The target is a prephenate dehydrogenase dimerization domain-containing protein from Pseudomonadota.

Target sequence: SALGATVLRMRPHNHDAAFAAVSHLPHLLAFAYFQAIAEQPAAKDYLSLAGPGFRDFTRIAAGEPAVWRDILLANKHEVLAQSKRFRTMLDQL

Starting binder sequence: MATLTLSPDDVEIVTLPSGRRLETYSPTGRIRWYVYDKDGRTRLLDDDPETVEEAIEIAAALR

A model of the two together, with the target as the first chain:
Amino acid sequence: SALGATVLRMRPHNHDAAFAAVSHLPHLLAFAYFQAIAEQPAAKDYLSLAGPGFRDFTRIAAGEPAVWRDILLANKHEVLAQSKRFRTMLDQL
Amino acid sequence: MATLTLSPDDVEIVTLPSGRRLETYSPTGRIRWYVYDKDGRTRLLDDDPETVEEAIEIAAALR
Repeated sequence: SALGATVLRMRPHNHDAAFAAVSHLPHLLAFAYFQAIAEQPAAKDYLSLAGPGFRDFTRIAAGEPAVWRDILLANKHEVLAQSKRFRTMLDQL
Repeated sequence: MATLTLSPDDVEIVTLPSGRRLETYSPTGRIRWYVYDKDGRTRLLDDDPETVEEAIEIAAALR
């Protein structure tokens, strides 16, 4: 591998399914959660009280919005499937 | 009318010793390189590297 880097090549369908589960959906959830708080009238007050748990969970929402929008739209089908599984689990809790 | 459908022959996934990760992605038909940092930052490379090795060198030099 060049310069100590490891290189993996994947077919698009394998990549899209796996990364929807462990990357794309987590980023979507972090962004949506942060936005749901941020749009509230009391958002400034709530965010001033944020602790480490909130910061850890939403850290990845700091990514470039346009980049993530492109990624999520390009893998929309797999991301929506994972989102449905997530919502089902939330309803069962 | 253009679509955002993924259509690369393969996805290149590169992991640097630092833990920084790169992926290729072609939403507009042009191969783009995306950089994922461990701190949660995700960036699009401004450069157009012609090889994986060139992409690695550029990404390794990022702050």

Every structure and binding effect described here is computed rather than measured and, however plausible, remains a prediction.

What happens when the starting binder, the initial reference, takes L44→F in its fourth strand and I56→L in its helix? Predicted affinity decreases. Both positions stay hydrophobic while changing shape, but neither design can be placed reliably on the target, so contacts offer no explanation.

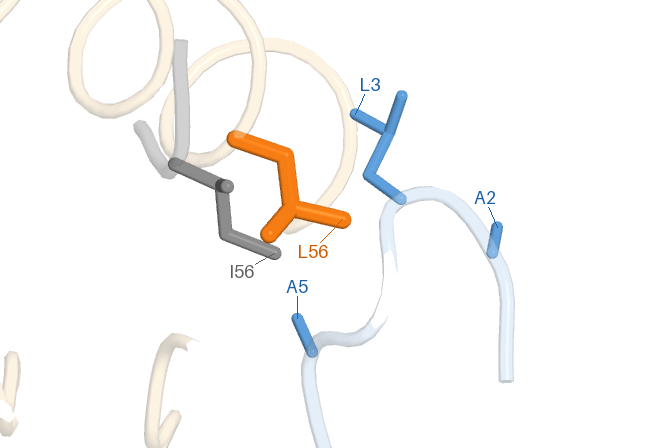
Binder swap I56→L is shown with target A2, L3 and A5, with the old side chain gray, the new one orange and target residues blue. Throughout, dashed lines are the polar contacts of just the one model drawn; a bond that most other predictions lack is treated as absent in the text.

How does the binder fare with D9→E in a loop, V11→L in the first strand and I56→V? This variant is predicted to impair binding. Each swap adds or removes only one carbon, and the binding position remains uncertain. The starting design stays the reference.

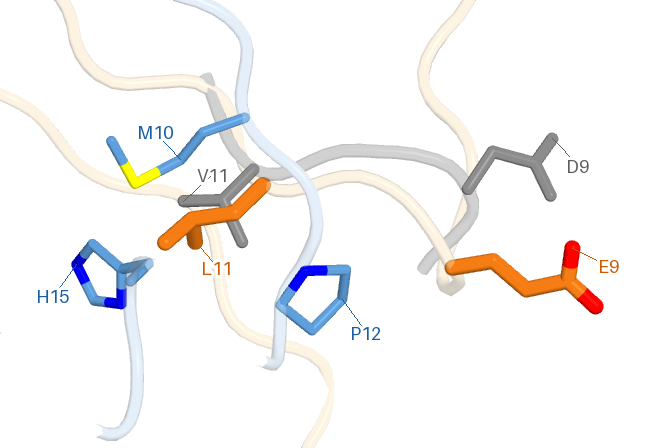
Binder swaps V11→L and D9→E appear with target M10, P12 and H15.

What follows from E12→P in the binder's first strand, Y25→W in its second and E53→T in its helix? Predicted affinity is lower. Proline lacks a backbone NH and often disrupts strands, but without a dependable model of the complex, that is only a possible cause.

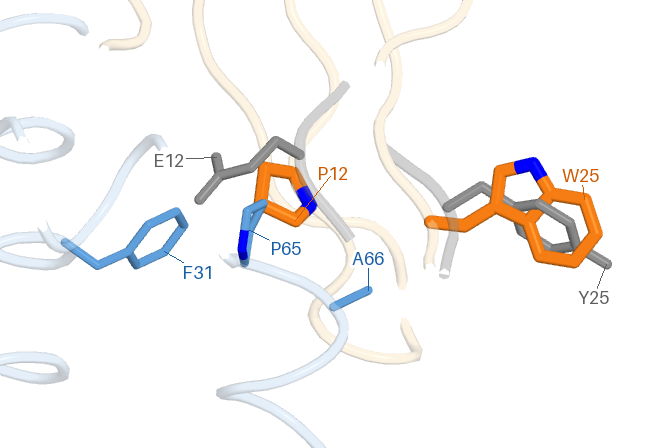
Binder swaps E12→P and Y25→W are drawn with target F31, P65 and A66, the old binder laid onto the new pose.

Suppose the binder receives V14→L and T15→R in the first strand, plus K38→F in a loop: what is the effect? The combination is predicted to impair binding. It removes β-branched residues, which generally suit strands, though no trustworthy interface emerges to show whether that matters.

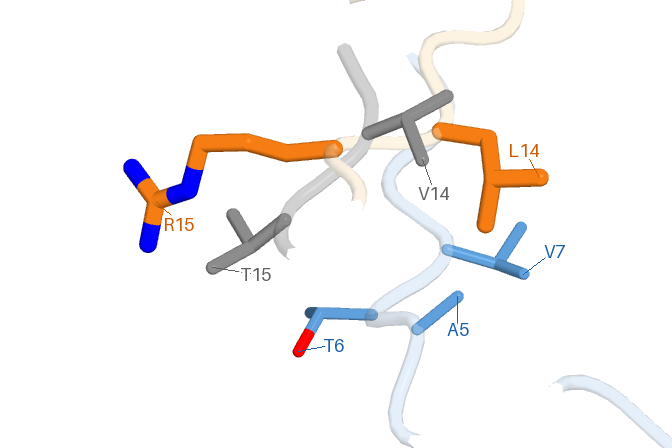
Binder swaps V14→L and T15→R are shown beside target A5, T6 and V7.

What comes of P8→F in a binder loop and Y34→W in the third strand? Predicted affinity decreases. The added aromatic bulk leaves the binder without a well-defined site, so the loss cannot be traced to contacts.

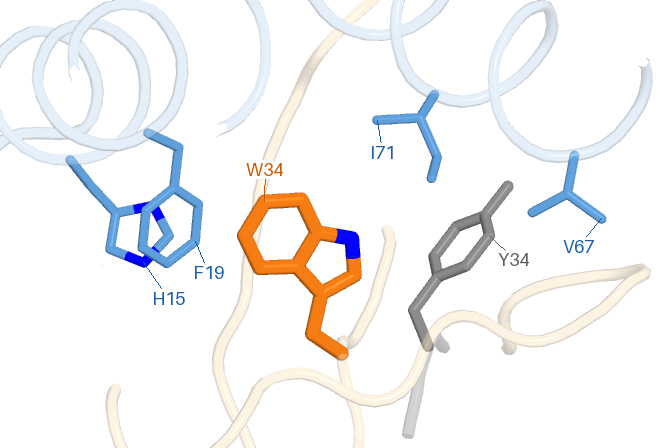
Binder swap Y34→W appears with target H15, F19, V67 and I71.

Where does pairing E12→Y with I56→V leave the binder? Predicted affinity is about the same. An aromatic ring replaces an acid and the helix residue shrinks, yet the placement is still unresolved. The starting design remains the reference.

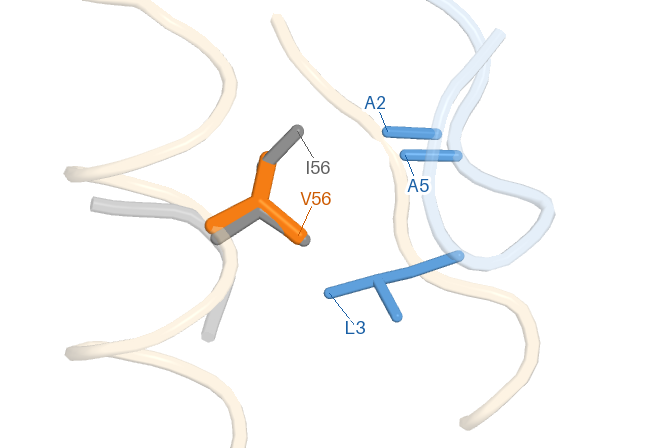
Binder swap I56→V is drawn with target A2, L3 and A5.

What do E12→F and K38→D do to the binder? They are predicted to improve binding, and this variant becomes the reference. The complex is now well defined, with binder F12 against target R9 and binder D38 forming a hydrogen bond, involving backbone, with target R59. A phenyl ring can lie along an arginine side chain, and exchanging lysine for aspartate may ease repulsion near another arginine. Either swap, or both, could be responsible.

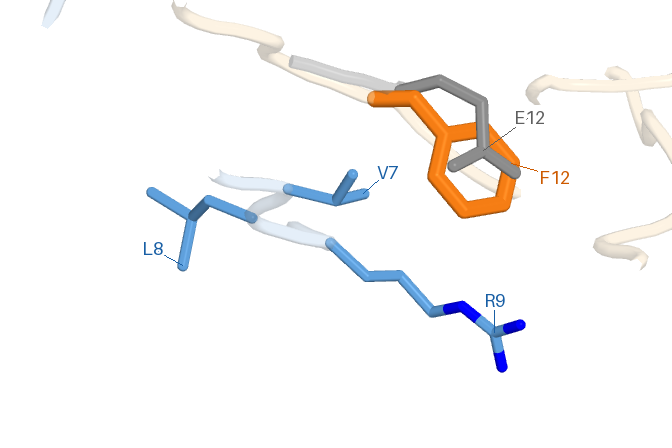
Binder swap E12→F is shown with target V7, L8 and R9.

How does the binder respond to D10→F, in the loop before its first strand, together with I56→M? Predicted affinity is lower. In the reference, binder D10 touches target R9 and forms a salt bridge with target R11, while binder I56 rests on target A2, L3 and A5. The variant loses that clear arrangement. Phenylalanine cannot supply the charge pairing, a plausible cost, although the methionine may contribute.

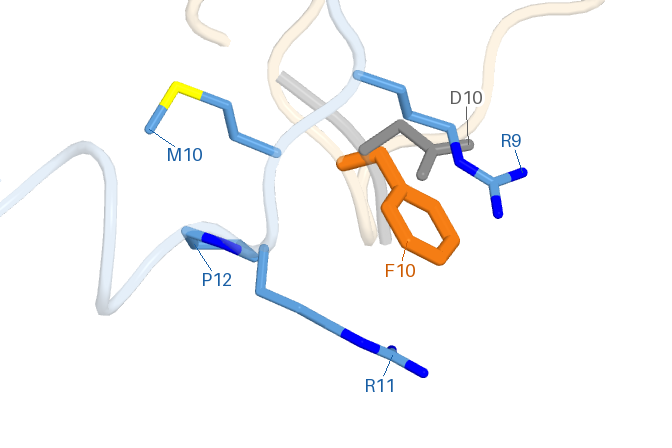
Binder swap D10→F appears with target R9, M10, R11 and P12.

What is the effect of V11→T with P17→K, just past the binder's first strand? Predicted affinity decreases sharply, and the placement becomes unreliable. Reference V11 pairs backbone to backbone with target M10 and nestles against target P12 and H15; reference P17 meets target G4. Threonine puts a hydroxyl into a snug contact, and lysine removes the loop's rigid ring, so both ends of the strand may be disturbed.

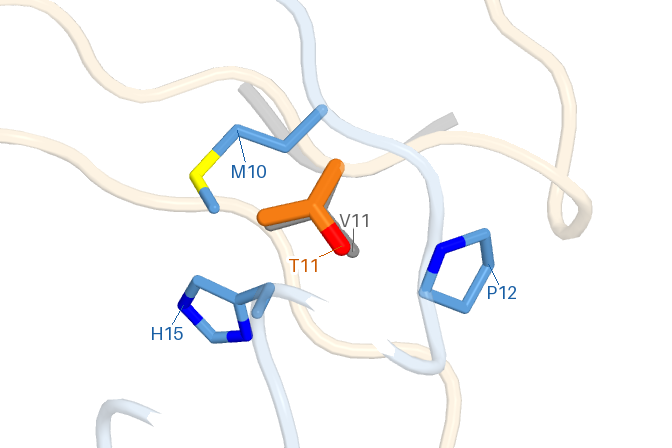
Binder swap V11→T is drawn with target M10, P12 and H15.

What if Y34→H and Y36→F are made together in the binder's third strand? The pair is predicted to impair binding severely, leaving no dependable interface. Reference Y34 covers target V67 and I71, and reference Y36 leans on target W68. Smaller, more polar histidine may cover that hydrophobic patch poorly, but the loss of the Y36 hydroxyl could also matter.

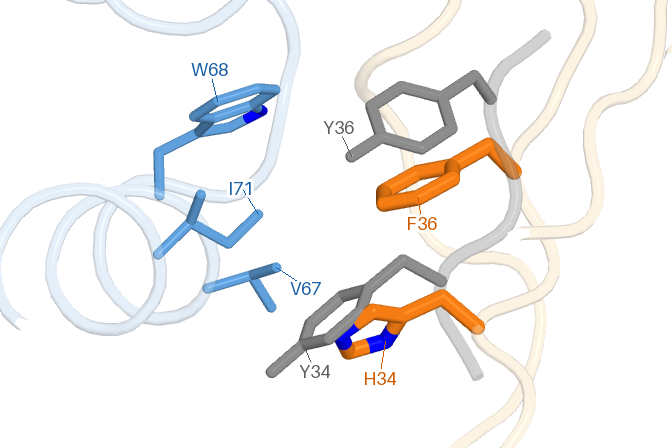
Binder swaps Y34→H and Y36→F are shown with target V67, W68 and I71, the variant laid onto the earlier design's pose.

How do M1→N at the binder's N terminus and V52→S in its helix turn out? Predicted affinity is far lower, and the binder's position is again uncertain. Reference M1 only grazes target A2, whereas reference V52 sits against target V7. Making that hydrophobic contact polar seems the likelier cause, though the swaps are not separated.

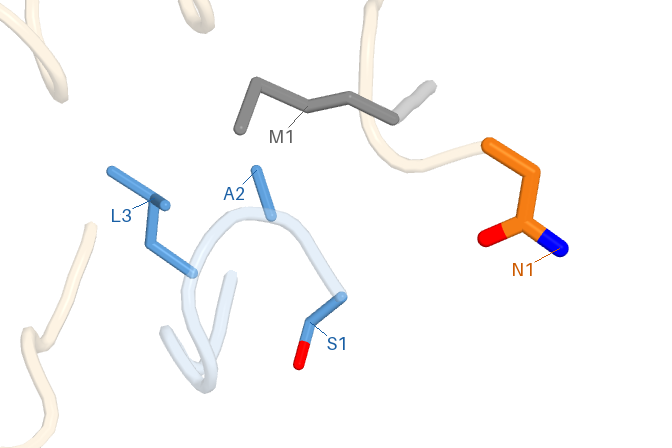
Binder swap M1→N appears with target S1, A2 and L3, the variant laid onto the earlier design's pose.

What does the binder make of F12→L combined with P17→F? Predicted affinity decreases. The reference contacts, F12 with target R9 and P17 with target G4, give way to an ill-defined complex. Leucine offers the arginine no flat face, and phenylalanine may fit the loop less neatly than proline.

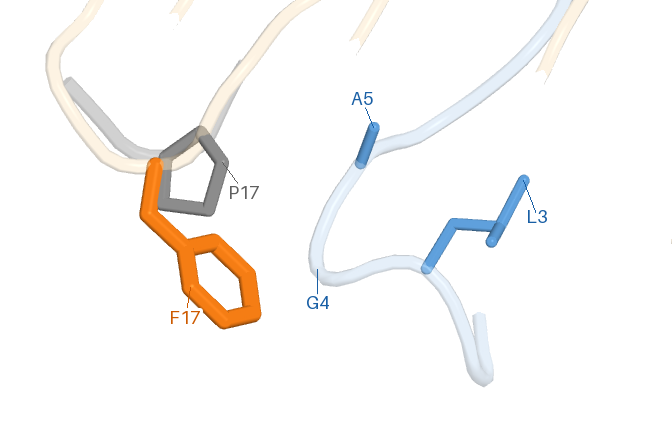
Binder swap P17→F is drawn with target L3, G4 and A5.

What results from V11→I, F12→Y and I13→Y, all in the binder's first strand? A large decrease in predicted affinity follows, with no reliable placement. Reference V11 and F12 engage target M10 and R9, respectively, while I13 pairs its backbone with target L8 and tucks its side chain among target L8, M10 and F19. Tyrosine may be too large for that space, but all three swaps enlarge the strand and any could contribute.

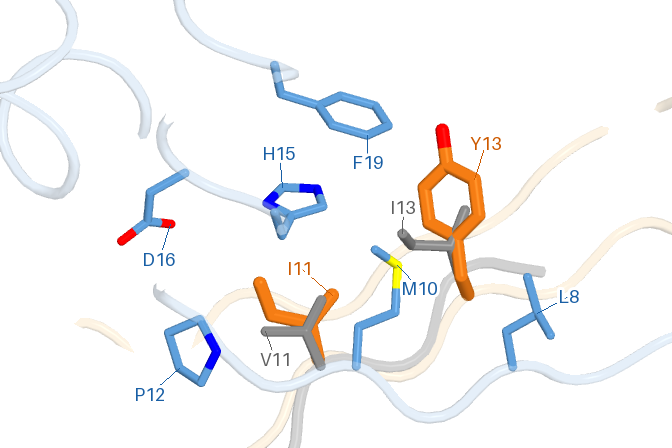
Binder swaps I13→Y and V11→I are shown with target L8, M10, P12, H15, D16 and F19.

What happens with L4→A near the binder's N terminus and T42→A in its fourth strand? The swaps are predicted to impair binding, so the reference stands. Binder position 4 gives up a faint contact with target V7. Binder A42 still touches target W68 but lacks threonine's hydrogen bond to it, a plausible source of the loss. Elsewhere, binder E23 loses its hydrogen bond to target H15, binder F12 reaches target V7, and binder D39 takes over from D38 at target R59.

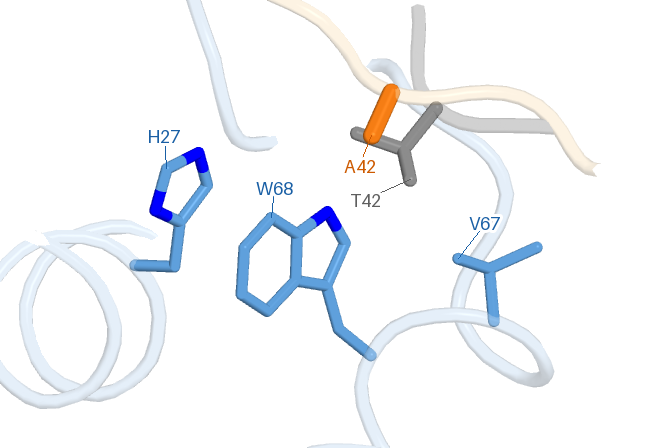
Binder swap T42→A appears with target H27, V67 and W68.

How does T15→H in the binder's first strand, with E23→D and Y25→M in its second, compare? Predicted affinity increases greatly, and this variant is the new reference. Binder H15 keeps the backbone pairing with target T6, and the shorter D23 still hydrogen-bonds to target H15. Binder M25 retains target I71 and A74 but gives up tyrosine's contact with target H15 and its hydrogen bonds to the backbone of target A74 and N75.

Side-chain contacts from binder I13 to target L8 and binder V14 to target V7 also fade. Flexible methionine might settle better on the hydrophobic helix surface, but the contacts do not explain the gain, and no single swap can claim it.

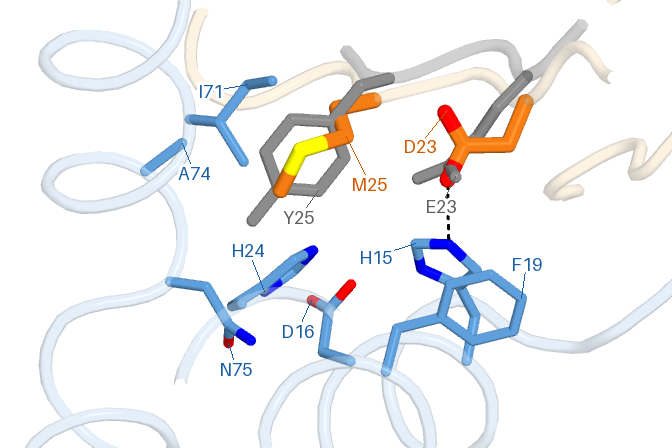
Binder swaps Y25→M and E23→D are drawn with target H15, D16, F19, H24, I71, A74 and N75.

What do I13→V and I56→V do to this binder? Predicted affinity is essentially unchanged, and the reference is kept. Binder V13 holds the backbone pairing with target L8 and the contact with target F19, but no longer reaches target M10 or H15. Binder V56 still meets target L3 and A5, and binder V14 regains target V7. Both sites appear to tolerate a smaller branched hydrophobic residue.

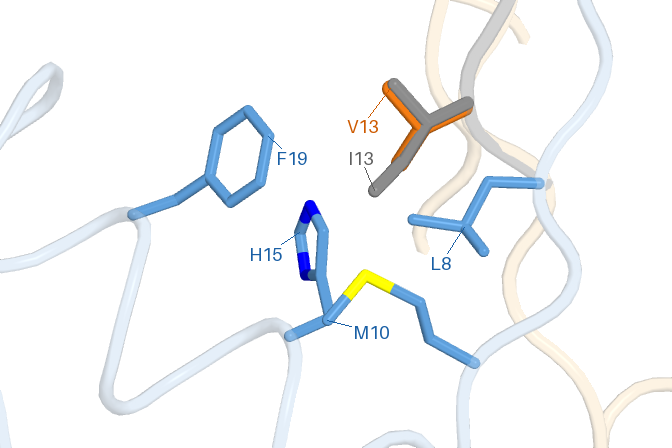
Binder swap I13→V is shown with target L8, M10, H15 and F19.

What is the outcome of R21→M in the binder's second strand and E50→R in the loop before its helix? The pair is predicted to improve binding and is carried forward in a new reference. Neither original residue touches the target consistently, nor does R50. Binder M21 brushes target F19, and binder V14 contacts target V7. A nonpolar side chain may suit the neighborhood of F19 better than a charge, but such small contact changes leave the gain largely unexplained.

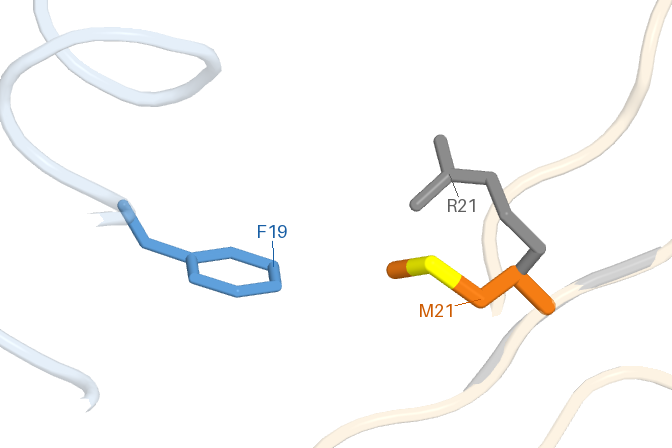
Binder swap R21→M appears beside target F19.

How does the binder fare with V11→I and the loop swap D39→N? Predicted affinity is lower, so neither is kept. Binder I11 preserves the backbone pairing and the contacts with target P12 and H15, adding one with target M10, while binder D23 settles against target H15 and F19. Binder N39 still skims target R59 but no longer A62. Removing a negative charge near the arginine, or crowding at position 11, may outweigh the added contacts.

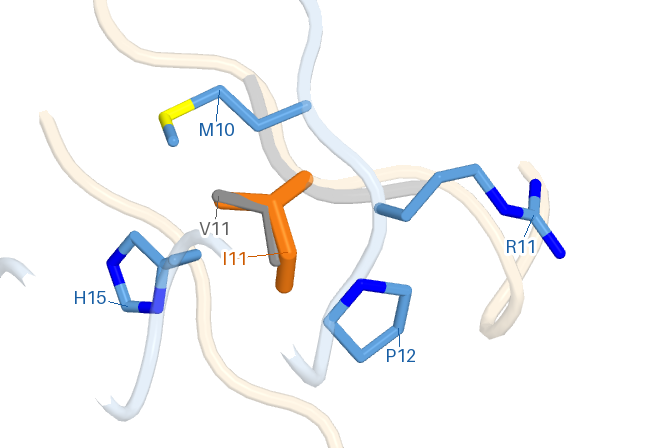
Binder swap V11→I is drawn with target M10, R11, P12 and H15.

What follows when the binder takes F12→A and V52→A? This variant is predicted to impair binding greatly. Binder A12 leaves target R9 and only grazes L8, and binder A52 no longer holds target V7. Binder D9 loses its hydrogen bond to target R11, and binder D10 its contact with target R9. New contacts, from binder L16 to target A5 and binder D23 to target H15 and F19, apparently cannot make up for uncovering the target strand.

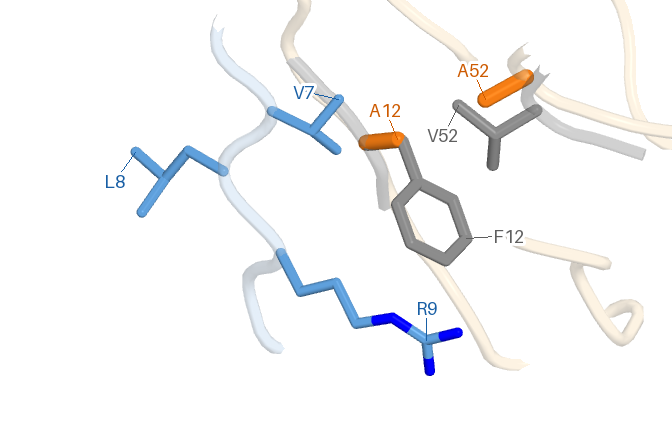
Binder swaps F12→A and V52→A are shown with target V7, L8 and R9.

The best design overall carries E12→F, T15→H, R21→M, E23→D, Y25→M, K38→D and E50→R. Its modelled interface is well defined, and its predicted affinity is far higher than that of the start.

Final binder sequence: MATLTLSPDDVFIVHLPSGRMLDTMSPTGRIRWYVYDDDGRTRLLDDDPRTVEEAIEIAAALR

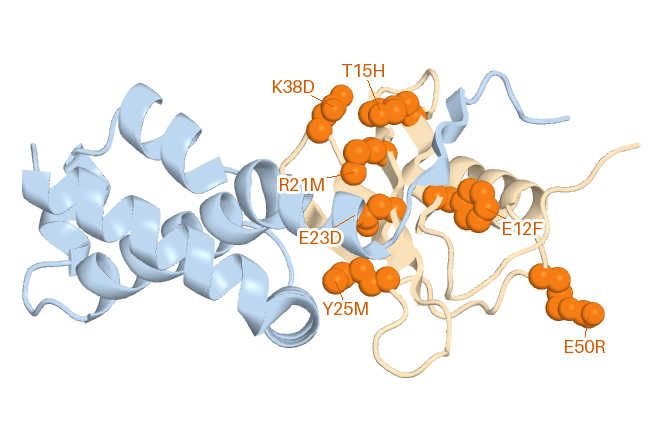
The whole final complex is shown with the target pale blue, the binder pale orange and side chains that differ from the start as orange spheres.

The predictions favor a binder that pairs a strand with the target's own, joining the backbones of binder positions 11, 13 and 15 to target M10, L8 and T6. Around that pairing they favor valine at binder 11, isoleucine or valine at 13 against target F19, phenylalanine at 12 against target R9, and proline at 17 beside target G4. Branched hydrophobic residues in the binder's helix complete the cover, with V52 on target V7 and isoleucine or valine at 56 on target L3 and A5.

On the target's helical surface, the models favor binder M25 and Y34 over target I71, A74 and V67, binder Y36 and the hydrogen-bonding T42 at target W68, and binder D23 as a partner for target H15. Acidic loops appear to suit the target's arginines, with binder D10 at R11 and binder D38 and D39 near R59.

The predictions argue against polar residues at binder 11, 34 or 52, a bulky ring at 13, trimming 12, 42 or 52 to alanine, and removing the charge at 10 or 39. Because every swap comes with others, these preferences are inferences from combinations.